Shaping a minibinder against the endonuclease RusA

The surface at issue was a largely helical patch of RusA, a crossover junction endodeoxyribonuclease from Nitrospirota. It offered a tryptophan among nonpolar side chains, with charged residues and loops around them, and a 66-residue minibinder covered it with two helices. All structures here were modeled, so every effect on binding is a computed forecast and not a measurement.

Target sequence: MPAGRRRTGSHRSQVSVRVVSYRPAAKSEPVSKQPSASDLRPTVRQTHPRVPLHIPESSAVVTGESLDITLPVPPSINHQYATVQGRRVLSSAGRTYKEHVGQQIWLALSRSPHKRALLHRLQSESLALSIRFYFTSPLRRDVDGGLKIAQDALCEGIGLNDNRIVETHLYKDVDRANPRIRIALSLAAR

Starting binder: NKRKREKKRALRDFRKNYRRMMRSLDRIEEQLEGRSDEEAEKLKKIIKEIKESLDEMLEILEKELQ

Co-folded model of the target and the binder:
């Protein structure tokens, strides 16, 4: 389906050529024009831009029965979806977040000796999802607003139907220096 | 039946992420094109290994979700 073309001016295009890093979408503030030193650039044409050349890192810990990963805080509920012609569609910020989550999960699984066992168990077992949000302020109450996009991103990243998740545990914490979420997916208790 | 449709959706979503990841790795390889220094060669090797693992993951899920 077509994505909405309209932008409210708070959107900043993520440059997709940089796989190795994720920058969260700016808040709803418009992208300001910045003074540029581009008129000071050397006349030498660069065929290889100065992009960091390293493999994306993943914080994931993968076992044969569980996945534990640390991710950025998702966009707020007001910035995850947009209404286009009466339909709710994922916003640019929501798309960027889900793409980042997918990359981190895939990288972690691809480098894990447990990928075969875990993928098999996730398709056949009842699962428990645990998410701990670390916000910069105790005044934010976004745990339920962040759950859906985080769960969707995780399930899409590993090919999991979310109906396998029969328990969900949500926690809130404060970490001013390092806002993040920690997601654990594991077998549900019997 | 309903379980077959759910498996097809899961596989479609998985393939979408597979393609996205492969394109991202291809872009990094393009930036390494023409470089033969030790660091670039290590990165090329790691990328090749990751691509092989992604192919294995796709094969696993295609068998599990068919």
């Amino acid at each position: 389906m077509p994505a909405g073309r309209r932008r409210t001016g708070s959107h900043r295009s993520q440059v997709s050529v940089r796989v190795v890093s994720y920058r969260p979408a700016a808040k709803s503030e418009p992208v300001s024009k910045q003074p540029s030193a581009s008129d000071l650039r050397p006349t030498v044409r660069q065929t290889h831009p100065r992009v960091p050349l390293h493999i994306p890192e993943s914080s994931a810990v993968v076992t044969g029965e569980s996945l534990d990963i640390t991710l950025p805080v998702p966009p707020s509920i007001n910035h995850q979806y947009a209404t286009v012609q009466g339909r709710r569609v994922l916003s640019s910020a929501g798309r960027t977040y889900k793409e980042h989550v997918g990359q981190q999960i895939w990288l972690a699984l691809s480098r894990s000796p447990h990928k075969r066992a875990l993928l098999h168990r996730l398709q056949s077992e009842s699962l428990a999802l645990s998410i701990r949000f670390y916000f910069t302020s105790p005044l934010r109450r976004d745990v339920d607003g962040g759950l859906k996009i985080a769960q969707d991103a995780l399930c899409e990243g590993i090919g999991l139907n979310d109906n396998r998740i029969v328990e969900t545990h949500l926690y809130k914490d404060v970490d001013r220096a390092n806002p993040r979420i920690r997601i654990a997916l594991s077998l549900a208790a019997r | 039946n309903k379980r077959k449709r759910e498996k097809k959706r899961a596989l479609r979503d998985f393939r979408k992420n597979y393609r996205r990841m492969m394109r991202s790795l291809d872009r990094i390889e393009e930036q390494l094109e023409g470089r033969s220094d030790e660091e670039a060669e290590k990165l090329k090797k790691i990328i090749k290994e990751i691509k092989e693992s992604l192919d294995e993951m796709l094969e696993i899920l295609e068998k599990e979700l068919q």

At the outset, Phe14, Asn17 and Tyr18 on the binder's first helix, with Leu54 and Met57 on its second, gathered around the target's Trp106. Binder Arg20 formed a salt bridge with target Glu99, and binder Glu56 with target Lys115 and Arg116. In each step, a script mutated the working design, meaning the best binder so far, and the variant was compared with it.

1. R20V left the ranking about where it was. On the first helix, valine still lay against the target's Glu99 but could not form arginine's salt bridge, which suggested that this charge pair mattered little here. The starting binder remained the working design.

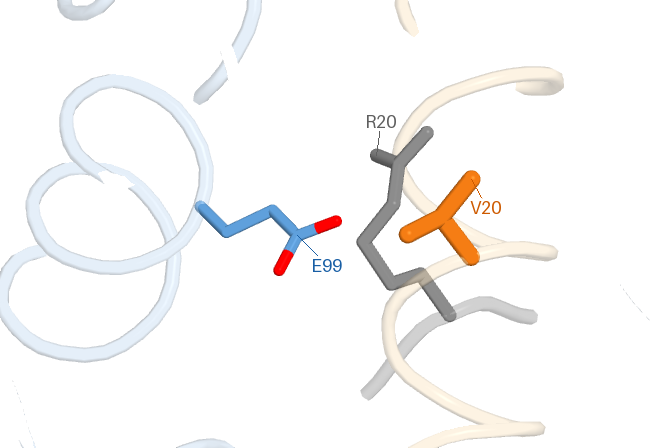
R20V is shown beside target Glu99, with the old side chain gray, the new one orange and target residues blue. Throughout, dashed lines are the polar contacts of just the one model drawn; a bond that most other predictions lack is treated as absent in the text.

2. A10G, S24D and I46L together were predicted to be tolerated, and were not kept. On the first helix, glycine loosened the contact with target Gly159, while aspartate, like serine, only grazed the target. On the second, Leu46 and Ile50 settled against target Ile55, with no net benefit.

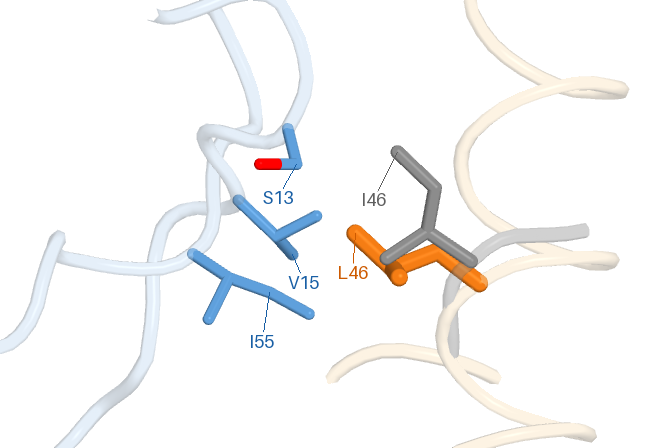
I46L is shown with target Ser13, Val15 and Ile55.

3. E56D made no appreciable difference. The shorter acid on the second helix kept its salt bridge to target Lys115 but lost the one to Arg116 as the binder shifted. One bridge apparently sufficed, and glutamate stayed.

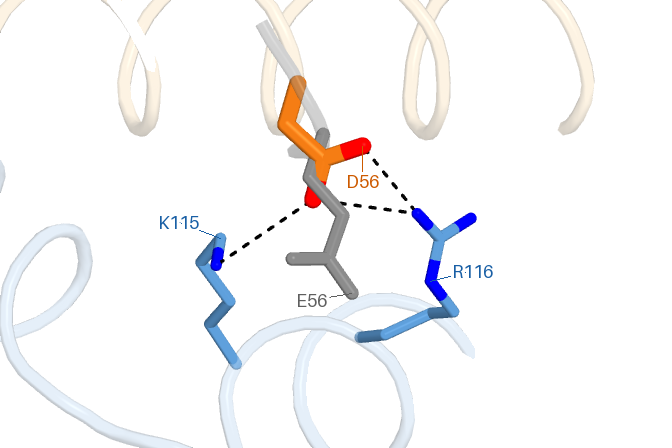
E56D appears beside target Lys115 and Arg116.

4. R20K, M21F and I60L ranked level with the working design and were set aside. Lysine let go of target Glu99, phenylalanine reached target Trp106 as well as Gln103, and leucine kept isoleucine's partners. The binder moved, giving up contacts with the target's Leu53 and Ile55, so gains and losses may have canceled.

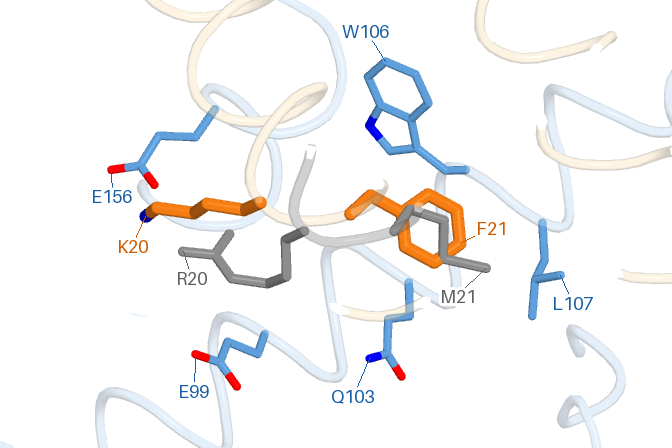
M21F and R20K are drawn with target Glu99, Gln103, Trp106 and Leu107.

5. Y18W, E39S and L43F brought neither a predicted gain nor a loss, and were dropped. The bulkier Trp18 only brushed target Trp106, and Ser39 skimmed target Leu53. In a shifted pose, Phe43 held Leu53 but lost His54 and Ile55 of that target loop, hinting that those contacts were dispensable.

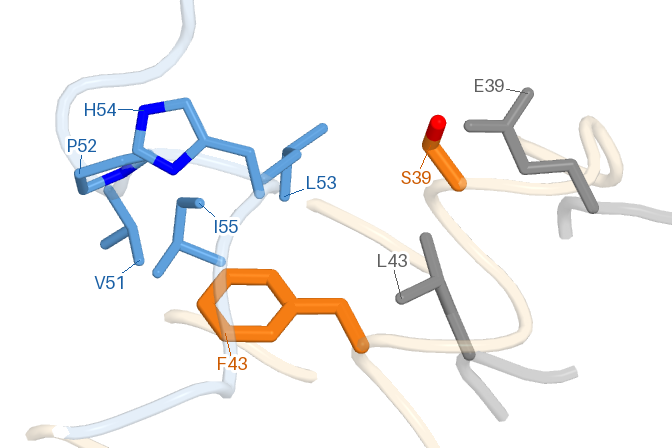
L43F and E39S are shown along target residues Val51 to Ile55.

6. A10S was predicted to be tolerated, without improvement. Serine rested on the target's loop residue Gly159 as alanine had, and its hydroxyl found no hydrogen bond to the target. The working design was unchanged.

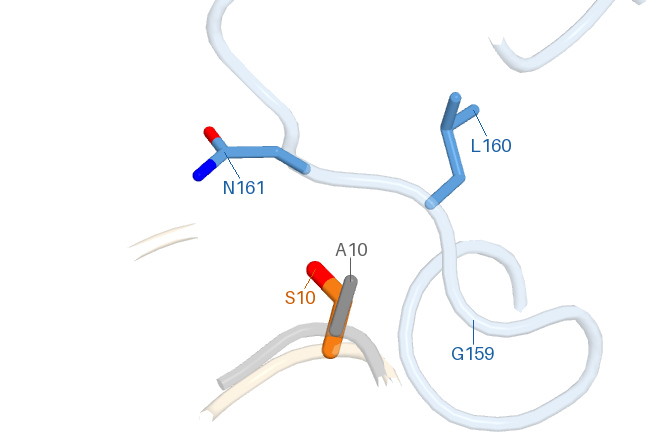
A10S is shown with target Gly159, Leu160 and Asn161.

7. With L61I, the ranking held steady. Both isomers met target Leu119 from the end of the second helix, so this nonpolar contact seemed indifferent to branching. Binder Arg35 also came near the like-charged target Arg50. Leucine was retained.

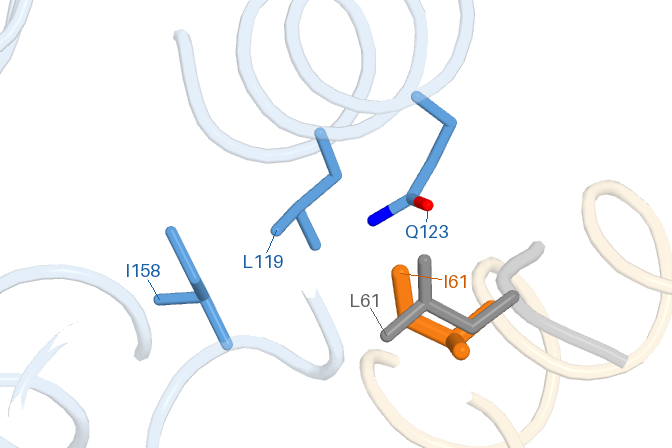
L61I is drawn among target Leu119, Gln123 and Ile158.

8. A10R was predicted to boost binding and entered the working design. Arginine kept the contact with target Gly159 and extended to Asn161, although binder Phe14 lost its contact with Gly159. The long, polar-tipped side chain plausibly covered this loop better than alanine, glycine or serine could.

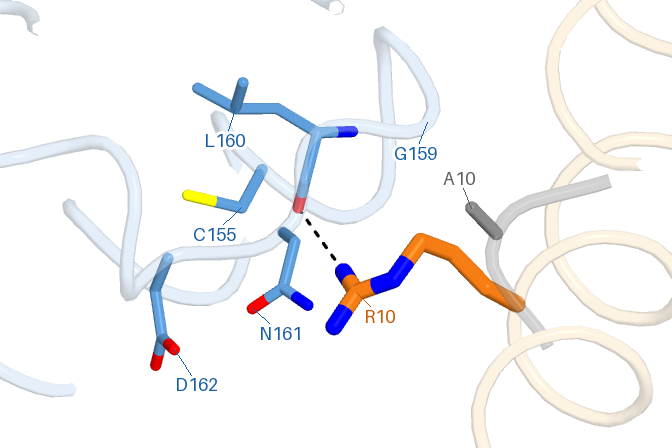
A10R appears beside target Gly159, Leu160, Asn161 and Asp162.

9. L54Q ranked lower and was discarded. Leucine on the second helix had lain against target Trp106 and Ser110. The variant could not be placed reliably, so its contacts were unknown, but a polar amide may have been a poor substitute beside the tryptophan ring.

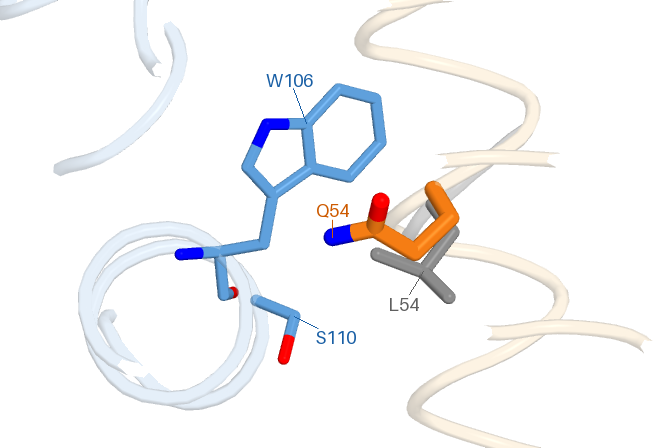
L54Q is laid onto the earlier design's pose, beside target Trp106 and Ser110.

10. L43I was predicted to be neutral and was not adopted. This second-helix position traded target Leu53 for His54 and Ile55. As in step 5, changing its partners along that loop seemed to matter little.

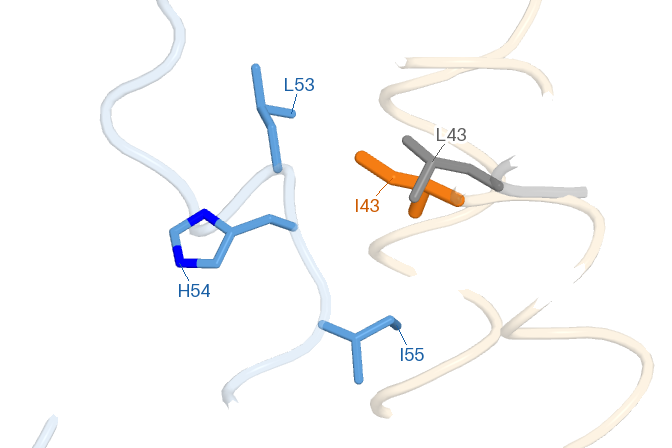
L43I is shown with target Leu53, His54 and Ile55.

11. N17M, R27E and I50T gave a predicted gain, and all three were carried forward. Asn17 had touched only target Trp106, whereas the longer, nonpolar methionine also covered Gly102 and Gln103. Position 27 had no stable partner before or after, and Thr50 gave up target Arg111, just grazing Leu107. As the binder repositioned, its Phe14 regained target Gly159, its Arg10 left target Asn161, and its Asp13 moved away from the like-charged target Glu156. No single mutation could be credited.

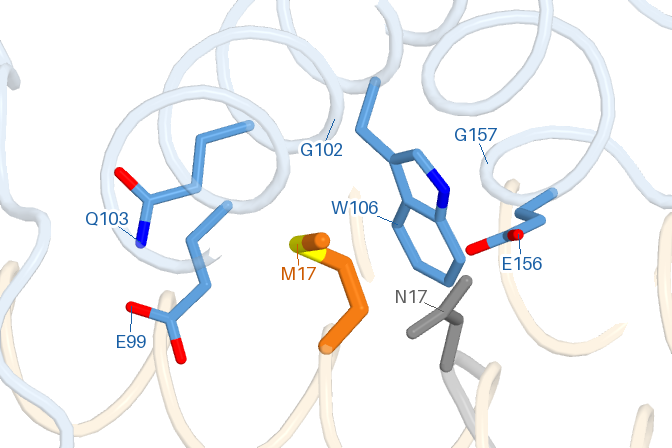
N17M is drawn with target residues including Gly102, Gln103 and Trp106.

12. R20K, E39D and T50V were predicted to be severely damaging and were rejected. Lysine kept the salt bridge to target Glu99 but not the packing, Asp39 made no lasting contact, and Val50 met target Arg111. The binder shifted, and its Leu58 and Leu61 came off target Trp106. That may have been costly, but the responsible mutation was not isolated.

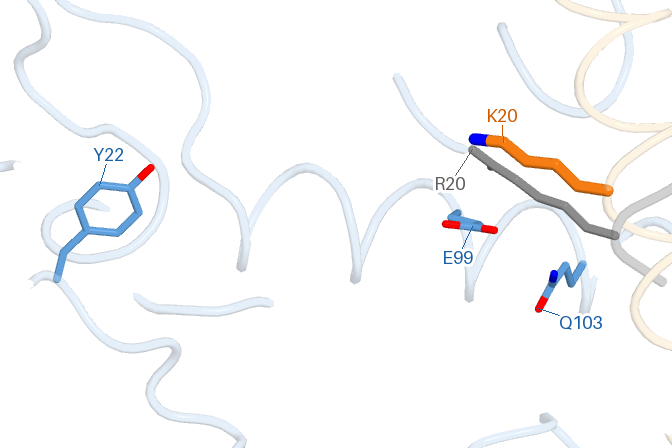
R20K appears with target Tyr22, Glu99 and Gln103.

13. L54A ranked far lower, so leucine stayed. By then leucine only brushed target Trp106 and Ser110, while alanine sat against Trp106, so local contacts did not explain the loss. However, the binder moved, its Phe14 leaving target Ile158 and Gly159 and its Met17 leaving target Gly102. Taken with L54Q, this suggested that nonpolar bulk here helped seat the helices.

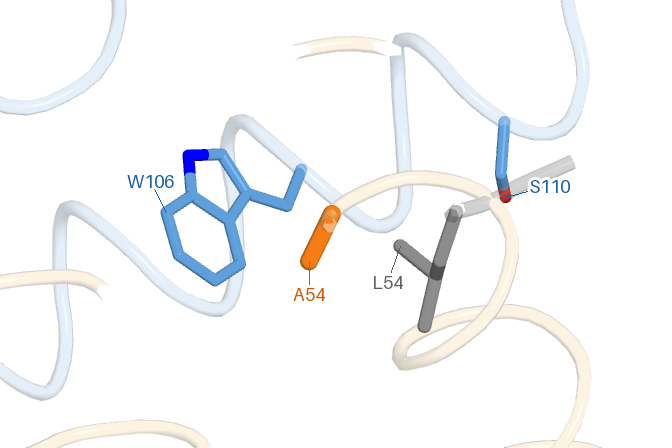
L54A is shown beside target Trp106 and Ser110.

14. R10I was predicted to diminish binding sharply, and arginine was retained. It had been donating a hydrogen bond to the backbone of target Gly159. Isoleucine could only lean on that residue, in an altered pose, so the site probably rewarded reach combined with a hydrogen-bond donor.

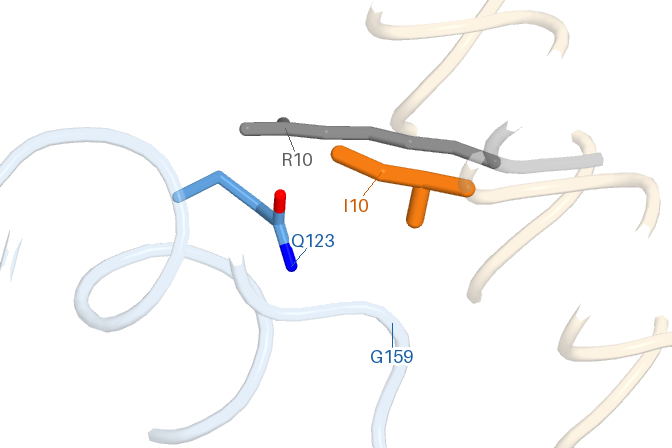
R10I is shown with target Gln123 and Gly159, with the old binder laid onto the new pose.

15. L25I left the ranking essentially unchanged and was not kept. The pose moved, but neither side chain at this first-helix position touched the target consistently, which fit the lack of effect.

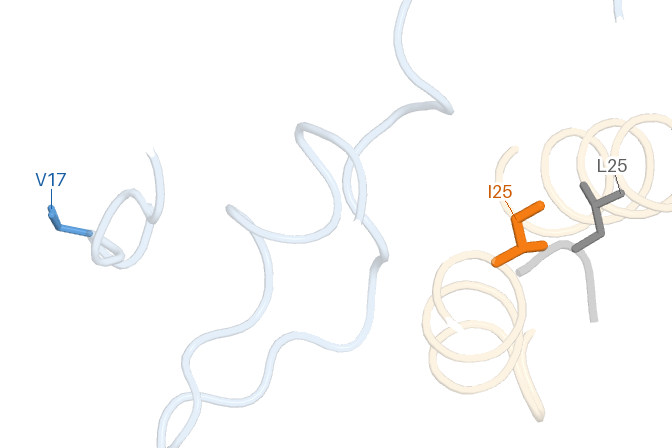
L25I is drawn with target Val17.

16. D13Y was predicted to be advantageous and joined the working design. Aspartate had lacked a stable partner, whereas tyrosine lay against target Glu156 and Gly157. An uncharged ring likely suited a glutamate and a bare glycine better than another acid did. The binder also shifted, bringing its Ser24 and Leu25 onto target Leu53.

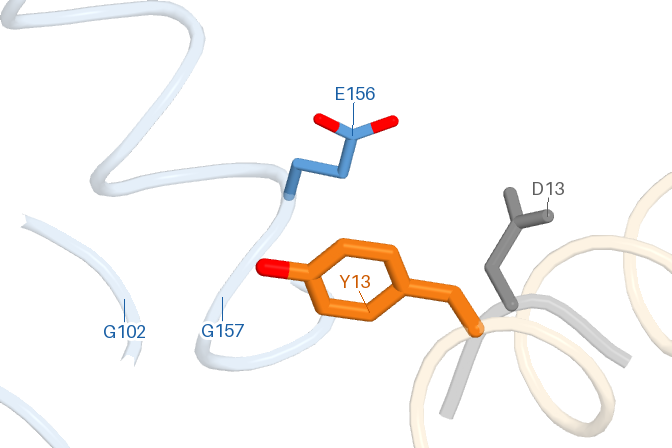
D13Y appears with target Gly102, Glu156 and Gly157.

17. S53G ranked higher and was adopted. Serine on the second helix had hydrogen-bonded to the backbone of target Ser110, while glycine only skimmed Ser110 and Lys115. Binder Leu54 now rested on Ser110, and binder Glu56 lost its bridge to target Arg116. Removing the side chain may have let the helix fit more snugly.

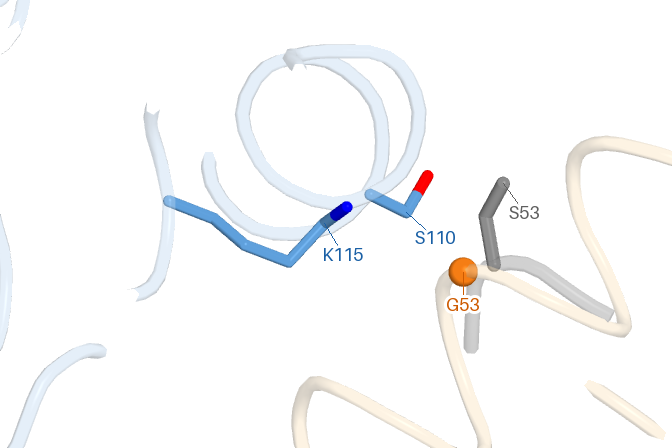
S53G is shown beside target Ser110 and Lys115.

18. E56D, tried in this newer setting, was again predicted to be tolerated without gain. Either acid paired with target Lys115, suggesting that length mattered little here. Glutamate remained.

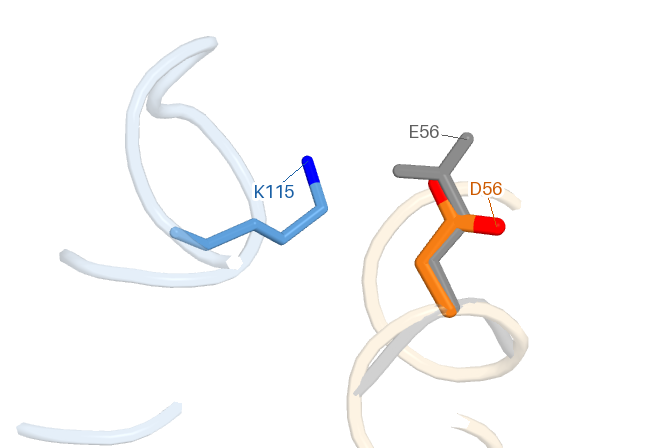
E56D is drawn with target Lys115, with the old binder laid onto the new pose.

The best design overall came from step 17 and carried A10R, D13Y, N17M, R27E, I50T and S53G. It ranked far higher than the starting binder, and its interface was predicted with confidence.

Final binder: NKRKREKKRRLRYFRKMYRRMMRSLDEIEEQLEGRSDEEAEKLKKIIKETKEGLDEMLEILEKELQ

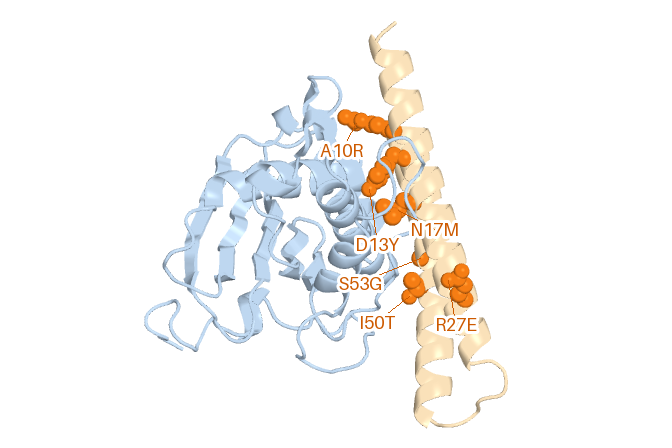
The final complex shows the target in pale blue and the binder in pale orange, with side chains that differ from the start as orange spheres.

What, then, did this target want? The predictions favored a nonpolar cluster around its Trp106, supplied by binder Phe14, Met17, Tyr18, Met21, Leu54, Met57 and Leu61, with Ile60 joining the last two on target Leu119. Along target Glu156 to Gly159, they favored an aromatic ring at binder position 13 and a long hydrogen-bond donor at position 10. Opposite target Ser110, glycine was preferred to serine at binder position 53.

Charge pairs bordered this core, with binder Arg9 and Arg20 facing target Glu156 and Glu99, and binder Glu27, Glu56 and Glu59 facing target Arg50, Lys115 and Arg116. Not every bridge seemed essential, since valine at position 20 and aspartate at 56 were tolerated when tried.

The predictions argued against shrinking binder Leu54 or making it polar, against replacing Arg10 with a branched nonpolar residue, and against combining R20K, E39D and T50V. Reshuffling contacts with the target loop from Leu53 to Ile55, through binder positions 43 and 46, offered no predicted gain.